Biochemist: The target is a phosphopantetheine attachment site from Saccharopolyspora, possibly one domain of a larger protein. Our binder, an antibody Fv, faces a patch of its helices and loops.

Target sequence: MRNETALHEIFRGLGVADEEIQADTRLQADLGLDSTEITALELELERRFGVRIDLWSAADFSVADLDVLIEGR

Starting antibody: VH: EVQLVQSGAEVKKPGESLKISCKGSGYTSTYLFIGWVRQMPGKGLEWMGDINPLVNYIYYSEKFKVQVTISADKSISTAYLQWSSLKASDTAMYYCARGSDSVPKSFVYWGQGTLVTVSS VL: DIVMTQTPLSLSVTPGQPASISCRSSQSLLVEGEEKFFHWYLQKPGQSPQLLIYEVSNRYEGVPDRFSGSGSGTDFTLKISRVEAEDVGVYYCMQNLYGLPTFGQGTKVEIK

The two are predicted to dock like this:
Amino acid sequence: MRNETALHEIFRGLGVADEEIQADTRLQADLGLDSTEITALELELERRFGVRIDLWSAADFSVADLDVLIEGR
Amino acid sequence: EVQLVQSGAEVKKPGESLKISCKGSGYTSTYLFIGWVRQMPGKGLEWMGDINPLVNYIYYSEKFKVQVTISADKSISTAYLQWSSLKASDTAMYYCARGSDSVPKSFVYWGQGTLVTVSS
Amino acid sequence: DIVMTQTPLSLSVTPGQPASISCRSSQSLLVEGEEKFFHWYLQKPGQSPQLLIYEVSNRYEGVPDRFSGSGSGTDFTLKISRVEAEDVGVYYCMQNLYGLPTFGQGTKVEIK
């Protein structure tokens, strides 16, 4: 993943340890992020990377999906 | 040599449906968004929306989100723009565009354009 | 929407003379100390747009060094040190902060 270090930093701020995160880790199904935490994640992606990603627009995204969306957007 | 090849010009009547295509080739990075840009006759450029087929993420400009549908068929490297009911005000040139590996956030490669004419 | 305002909207330039185009955004495009979200395009008569300058100041491949871009935050400038006949067309600035591109109105450059 191209943004692994930055994503690990963001997830640590949400209380998620680095070892809980792999490329195929799902935000809701695997990490159990609630709606408040998903909103916080969206805001951190905007603040850090200048991207707005609607994390509710489709099925549960993986960490690798976030990396693609950050890099392609 | 990256290419975006669009479907040919269209002459339609109001109320008709239309689906135009943008076929990409020559690039190895499949993770980038394919965007659609409108240029009305004698006017500037307007971004309409884009799609990332790899993660199945579609995002529309608010102006266009109820007026068009963006889709893709990843198996043939083709993105689509479609209208269910054309209006005369849809008369315009429509471009598809994407970034490159080294410049992912700008429109580096552009299709040749598809002229859509909607008249009674 | 972030509004991009170009000035002037039209330029008539004697060959060999310099030209300057300004573009102002309605909000800052700076993120984490970087200017990655501002670009210039040229649309020559009858052609698709082409990338000229990306990320404020980087000339895209094949763009002559008489083109230069500068600026930061909300104010950006494209300069052509010596306008040539092949530079005729409409110049657009574009921002894509948040993945929500908007273009300026365009500046038509002609030779007089």

Structural biologist: The site takes in target Glu46 to Asp54, Phe61, and much of the stretch from Asp65 to the terminal Arg73. Numbering is sequential along each chain, with no antibody scheme. All structures and binding effects here are computed, and none is measured.

Biochemist: Heavy-chain Val55, in CDR-H2, rests against target Asp65, Val68 and Leu69. Does Val55Ser make a better or a worse binder?

Structural biologist: Neither; predicted binding stays comparable, so the starting design remains our baseline. Serine gives up those contacts, while heavy-chain Tyr31 gains a hydrogen bond to target Asp67, which may compensate.

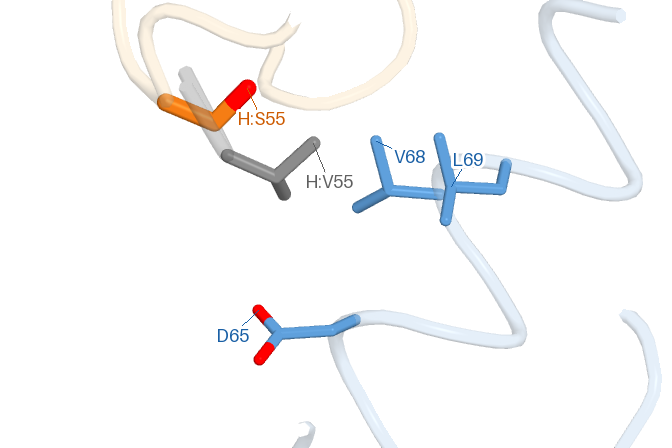
Heavy-chain Val55Ser near target Asp65, Val68 and Leu69, with the old side chain gray, the new one orange and target residues blue. Dashes in these pictures mark polar contacts in a single prediction; some don't hold up in repeat predictions, and the text doesn't count them.

Biochemist: Heavy-chain Lys105, in CDR-H3, lies against target Arg73 and hydrogen-bonds to its backbone and that of Ile70. Claim: Lys105Tyr beats the baseline. Agree or disagree?

Structural biologist: Disagree; it is predicted to bind worse. The antibody docks differently, with tyrosine against target Leu43, Glu46 and Arg47. The ring probably cannot take over lysine's role at the end of the target's helix.

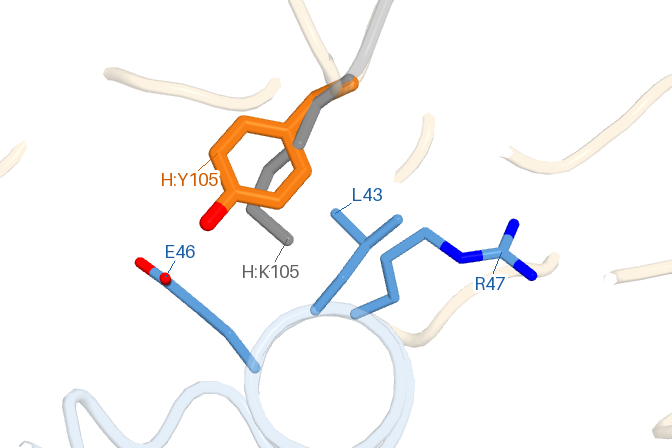
Heavy-chain Lys105Tyr with target Leu43, Glu46 and Arg47, the old binder overlaid on the new pose.

Biochemist: Heavy-chain Tyr57 nestles against target Ile53, Phe61 and Leu69 and hydrogen-bonds to the Asp54 backbone. Tyr57Met: keep or toss?

Structural biologist: Toss; computed binding worsens greatly, and no reliable complex emerges. Methionine is hydrophobic, but this spot likely needs tyrosine's broad ring, its hydroxyl or both.

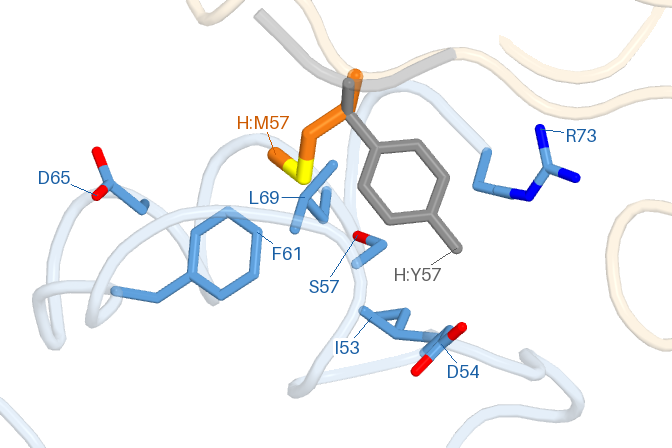
Heavy-chain Tyr57Met, overlaid on the earlier pose, near target Ile53, Asp54, Phe61 and Leu69.

Biochemist: Heavy-chain Leu32 grazes target Glu71, and heavy-chain Lys105 holds target Ile70 and Arg73. I'm considering ordering Leu32Gln with Lys105Arg. Better or worse?

Structural biologist: Better; predicted binding improves, and this becomes the baseline. Glutamine brushes target Gly72, arginine lies against target Arg73, and heavy-chain Val55 reaches target Phe61. Retaining a long, positive side chain may matter, but neither replacement can be credited alone.

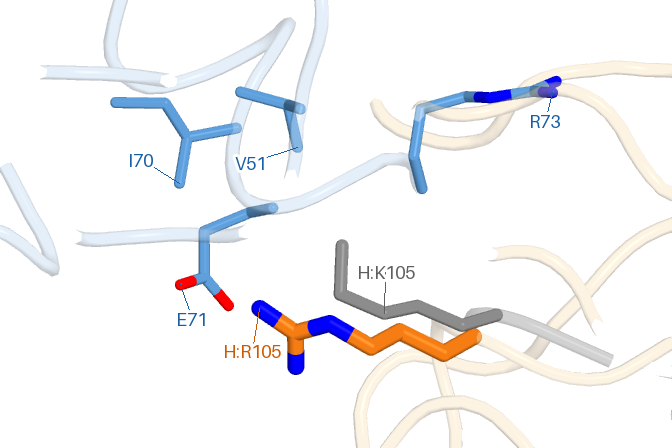
Heavy-chain Lys105Arg with target Val51, Ile70, Glu71 and Arg73.

Biochemist: Heavy-chain Leu54 touches target Val68, and light-chain Phe37 touches target Gly50. Does Leu54Ile with Phe37Tyr tend to improve or spoil binding?

Structural biologist: It is predicted to spoil it. Tyrosine hydrogen-bonds to the target's Phe49 backbone, but isoleucine makes no lasting contact and light-chain Val31 leaves target Gly50. Disturbed packing on that loop may outweigh the new bond.

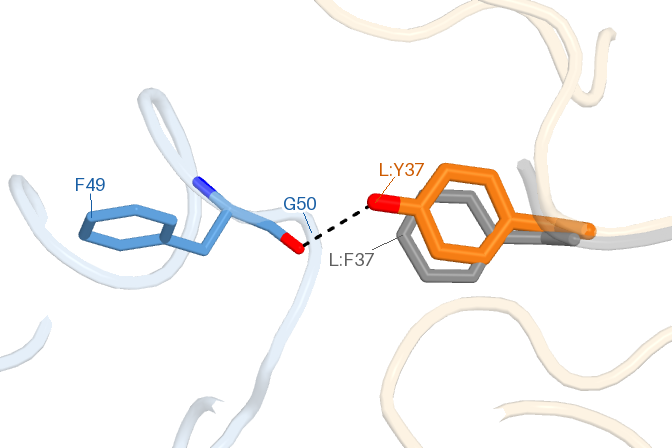
Light-chain Phe37Tyr beside target Phe49 and Gly50.

Biochemist: Heavy-chain Val55 covers target Phe61, Asp65, Val68 and Leu69, while heavy-chain Tyr59 hydrogen-bonds to the target's Arg52 backbone. How would you assess Val55Asn with Tyr59Gln?

Structural biologist: A far worse binder by prediction, with no dependable docking. Since serine is tolerated in place of that valine, I suspect the loss of tyrosine, though asparagine could also suit the hydrophobic patch poorly.

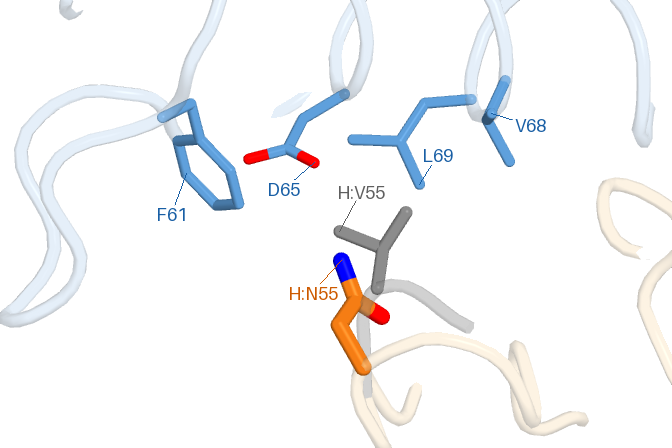
Heavy-chain Val55Asn, overlaid on the earlier pose, with target Phe61, Asp65, Val68 and Leu69.

Biochemist: Back to heavy-chain Leu54, which sits on target Val68. Claim: Leu54Glu binds better than the baseline. Agree?

Structural biologist: Agree, modelled binding is better, and we carry it forward. Glutamate has no stable partner, so its own contacts don't explain the gain. The benefit may be indirect, as heavy-chain Tyr31 now leans on target Arg2 and Asp67 and hydrogen-bonds to the latter.

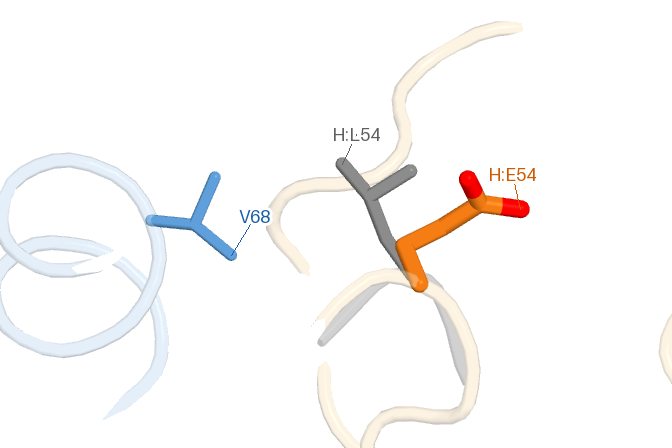
Heavy-chain Leu54Glu beside target Val68.

Biochemist: Heavy-chain Asp101 forms a salt bridge with target Arg2, and the light-chain Gly99 backbone hydrogen-bonds to target Arg73. Asp101Glu with Gly99Glu: keep or toss?

Structural biologist: Either; predicted binding is about the same, so the baseline stands. The heavy-chain salt bridge disappears, while light-chain Glu99 forms one with target Arg73. The trade plausibly cancels out.

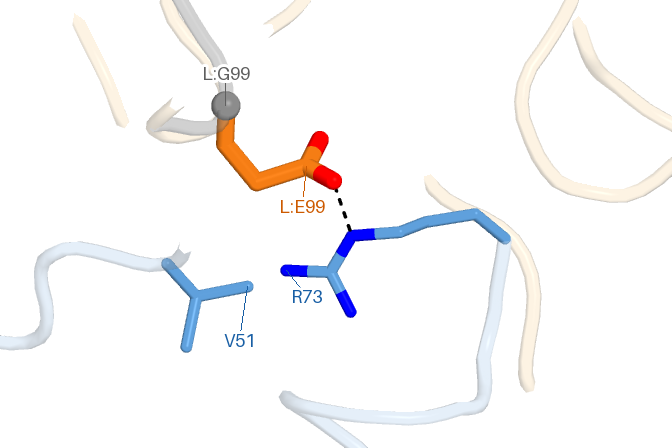
Light-chain Gly99Glu with target Val51 and Arg73.

Biochemist: Heavy-chain Tyr31 contacts target Arg2, Val68 and Glu71 and hydrogen-bonds to Asp67. Light-chain Leu97 covers target Gly50. Does Tyr31Phe with Leu97Met improve or spoil binding?

Structural biologist: It is expected to spoil it. Phenylalanine loses target Asp67, methionine only skims target Gly50, and light-chain Tyr98 loses a backbone hydrogen bond with target Arg52. The salt bridge to target Arg2 also goes. Either replacement could be responsible.

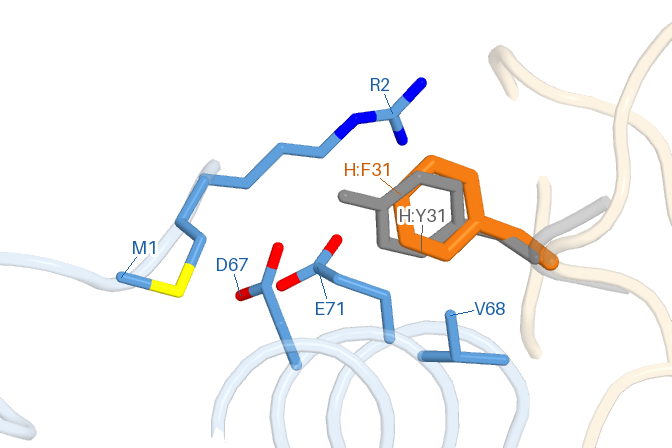
Heavy-chain Tyr31Phe among target Arg2, Asp67, Val68 and Glu71.

Biochemist: Heavy-chain Pro104 grazes target Glu71 and Gly72, and heavy-chain Arg105 holds target Arg73 and the Ile70 backbone. If I order Pro104Leu with Arg105Glu, is it better or worse?

Structural biologist: Far worse; predicted binding drops sharply. Leucine settles on target Glu71, but glutamate finds no steady partner. Backbone carbonyls at a helix end favor donors and positive charge, so the charge reversal is the likelier cause.

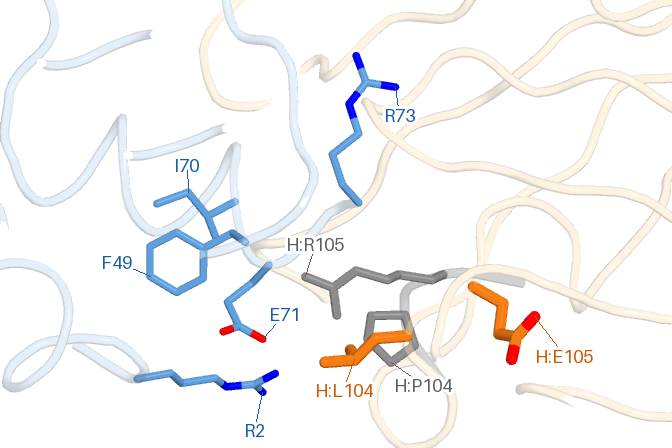
Heavy-chain Pro104Leu and Arg105Glu near target Ile70, Glu71 and Arg73.

Biochemist: In CDR-L3, light-chain Leu97 meets target Gly50, and light-chain Gly99 bonds to target Arg73. Claim: Leu97His with Gly99Asp improves on the baseline. Agree?

Structural biologist: Disagree; computed binding is worse. Aspartate adds a salt bridge to target Arg73 and a hydrogen bond to the Arg52 backbone, yet histidine hardly reaches target Gly50, and light-chain Phe37 loses it. Both variants replacing this leucine fare worse, suggesting its packing matters, although neither isolates it.

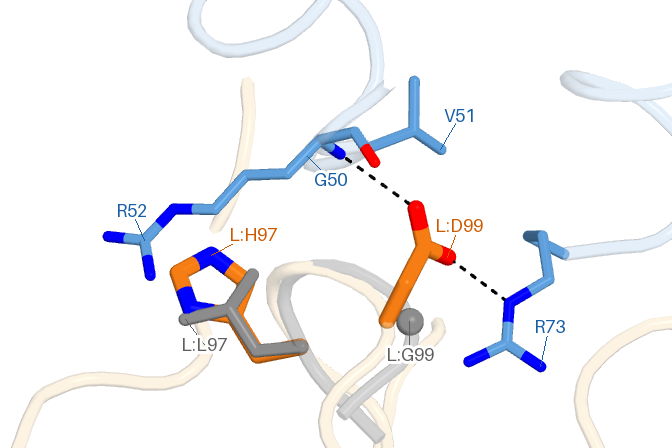
Light-chain Leu97His and Gly99Asp with target Gly50, Val51, Arg52 and Arg73.

Biochemist: Heavy-chain Tyr31 spans target Arg2, Asp67, Val68 and Glu71. Tyr31Lys: keep or toss?

Structural biologist: Either; predicted binding hardly moves, and the baseline keeps tyrosine. Lysine retains only target Val68. The ring and its hydrogen bond thus seem dispensable, which shifts suspicion toward light-chain Leu97Met in the earlier pair.

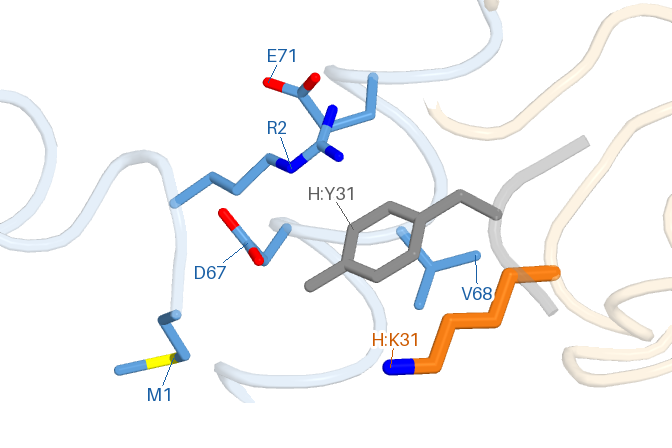
Heavy-chain Tyr31Lys among target Arg2, Asp67, Val68 and Glu71.

Biochemist: Heavy-chain Asn52 just brushes target Val68. Could you assess whether Asn52Gln makes a better or a worse binder?

Structural biologist: Neither; it is modelled as comparable and is not carried forward. The longer side chain lies against target Val68 and Leu69, but a polar amide probably gains little on hydrophobic residues.

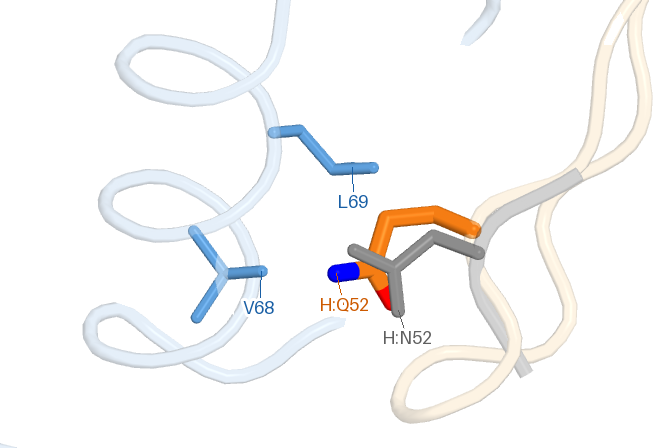
Heavy-chain Asn52Gln beside target Val68 and Leu69.

Biochemist: Heavy-chain Arg105 bonds to the target's Ile70 backbone and rests on Arg73. Claim: Arg105Glu alone beats the baseline. Agree or disagree?

Structural biologist: Disagree; it is predicted to bind far worse, with no trustworthy placement. Charge reversal is therefore damaging even with the neighboring proline intact. Glutamate cannot donate that hydrogen bond and may be repelled by target Glu71.

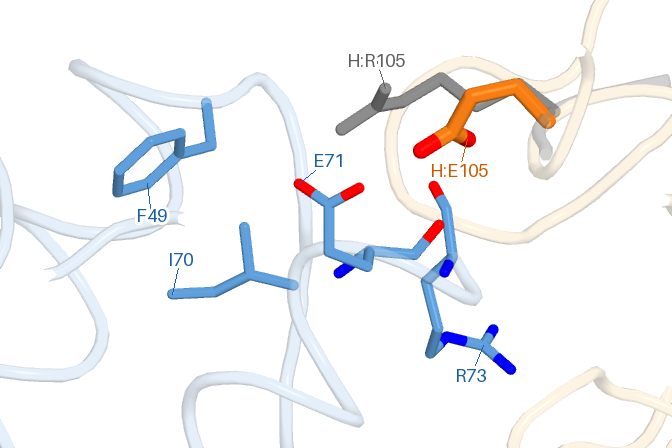
Heavy-chain Arg105Glu, overlaid on the earlier pose, with target Phe49, Ile70, Glu71 and Arg73.

Biochemist: In CDR-L1, light-chain Val31 touches target Gly50, while light-chain Glu32 forms a salt bridge with target Arg47 and leans on Arg48. Val31Ile with Glu32Gly: keep or toss?

Structural biologist: Toss; predicted binding worsens. Isoleucine still reaches target Gly50, but glycine lets go of both arginines. Losing the acid beside that basic patch is the likelier cause, though it isn't tested alone.

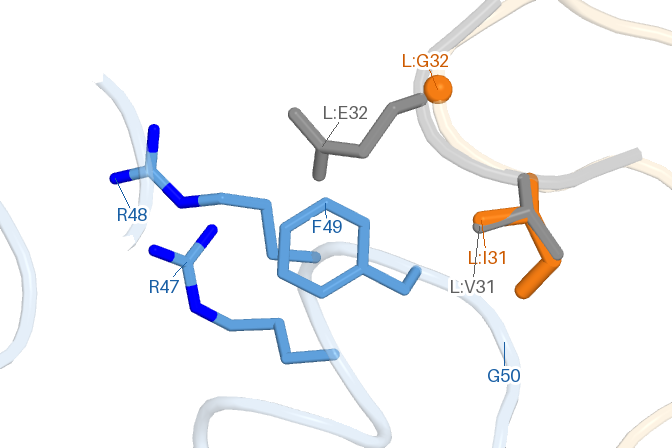
Light-chain Val31Ile and Glu32Gly with target Arg47, Arg48, Phe49 and Gly50.

Biochemist: Heavy-chain Asp50 forms a salt bridge with target Arg73, which heavy-chain Tyr59 also flanks. Does Asp50Leu with Tyr59Trp bind better or worse?

Structural biologist: Far worse; expected binding falls steeply, and the complex cannot be modelled convincingly. Leucine removes the arginine's charge partner, and tryptophan may crowd it. The two effects cannot be separated here.

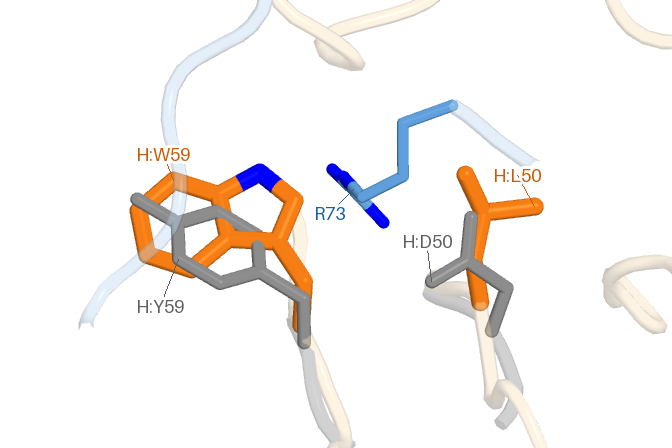
Heavy-chain Asp50Leu and Tyr59Trp, overlaid on the earlier pose, beside target Arg73.

Biochemist: Take heavy-chain Arg105 again, against target Ile70 and Arg73. Does Arg105Tyr tend to improve or spoil binding?

Structural biologist: It is predicted to spoil it badly. Tyrosine still lies against target Arg73 but loses the Ile70 backbone bond. Packing alone seems insufficient where a flexible, positive donor sat.

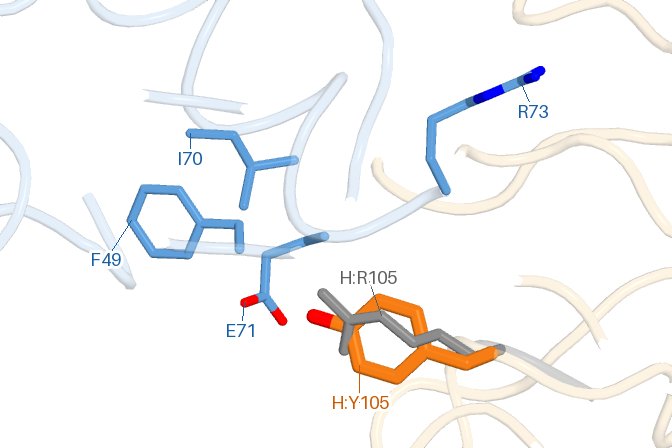
Heavy-chain Arg105Tyr with target Phe49, Ile70, Glu71 and Arg73.

Biochemist: Heavy-chain Tyr31 meets target Arg2, Asp67, Val68 and Glu71, heavy-chain Phe107 has no regular target partner, and light-chain Gly99 bonds to target Arg73. Do Tyr31Lys, Phe107Tyr and Gly99Glu together make a better or a worse binder?

Structural biologist: A better one by prediction, and it becomes the baseline. Lysine contacts target Val68 and Arg73, glutamate meets target Val51, and the new tyrosine remains unpartnered. Added CDR-H2 packing against target Phe61, Val68 and Leu69 may help. Tyr31Lys alone is neutral, and no single replacement can take the credit.

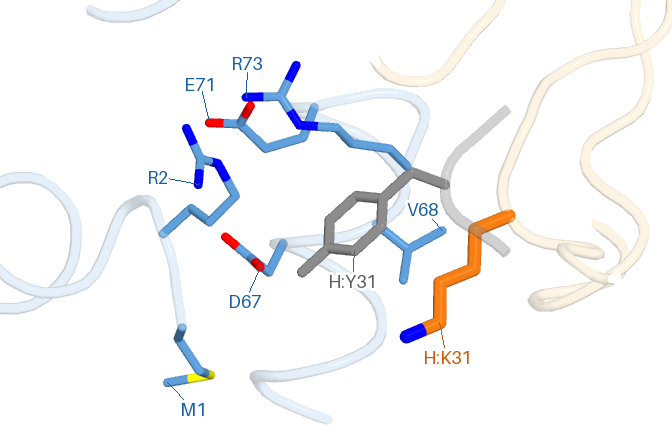
Heavy-chain Tyr31Lys with target Arg2, Asp67, Val68, Glu71 and Arg73.

Biochemist: Which design is best overall?

Structural biologist: That one, with a confidently modelled interface and far better predicted binding than the start. It carries heavy-chain Tyr31Lys, Leu32Gln, Leu54Glu, Lys105Arg and Phe107Tyr, plus light-chain Gly99Glu.

Final antibody: VH: EVQLVQSGAEVKKPGESLKISCKGSGYTSTKQFIGWVRQMPGKGLEWMGDINPEVNYIYYSEKFKVQVTISADKSISTAYLQWSSLKASDTAMYYCARGSDSVPRSYVYWGQGTLVTVSS VL: DIVMTQTPLSLSVTPGQPASISCRSSQSLLVEGEEKFFHWYLQKPGQSPQLLIYEVSNRYEGVPDRFSGSGSGTDFTLKISRVEAEDVGVYYCMQNLYELPTFGQGTKVEIK

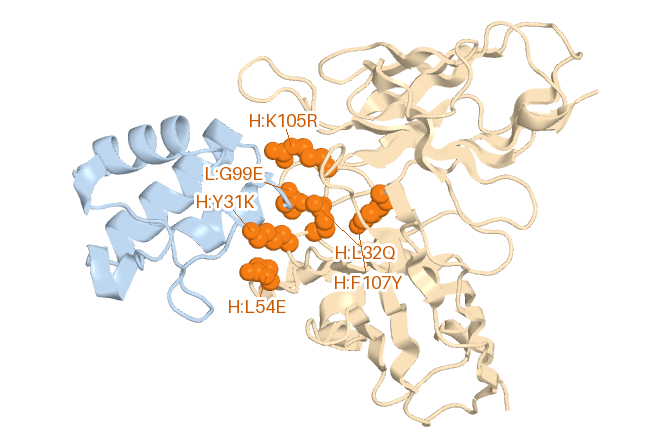
The final complex, with the target pale blue, the binder pale orange and side chains that differ from the start as orange spheres.

Biochemist: What does this target want from a binder?

Structural biologist: The predictions favor heavy-chain Tyr57 on the hydrophobic patch of target Ile53, Phe61 and Leu69, and lysine or arginine at heavy-chain 105, although that residue shows no firm contact in the final model. They argue against methionine at the first position, and glutamate or tyrosine at the second. Glutamate is preferred to leucine at heavy-chain 54, while heavy-chain 31, 52 and 55 tolerate some change.

With less certainty, since the evidence comes from paired replacements, they favor keeping heavy-chain Asp50 and Tyr59, hydrophobic light-chain Phe37 and Leu97 over target Gly50, and acidic light-chain Glu32 beside target Arg47 and Arg48. They discourage trading that packing around target Gly50 for extra polar bonds.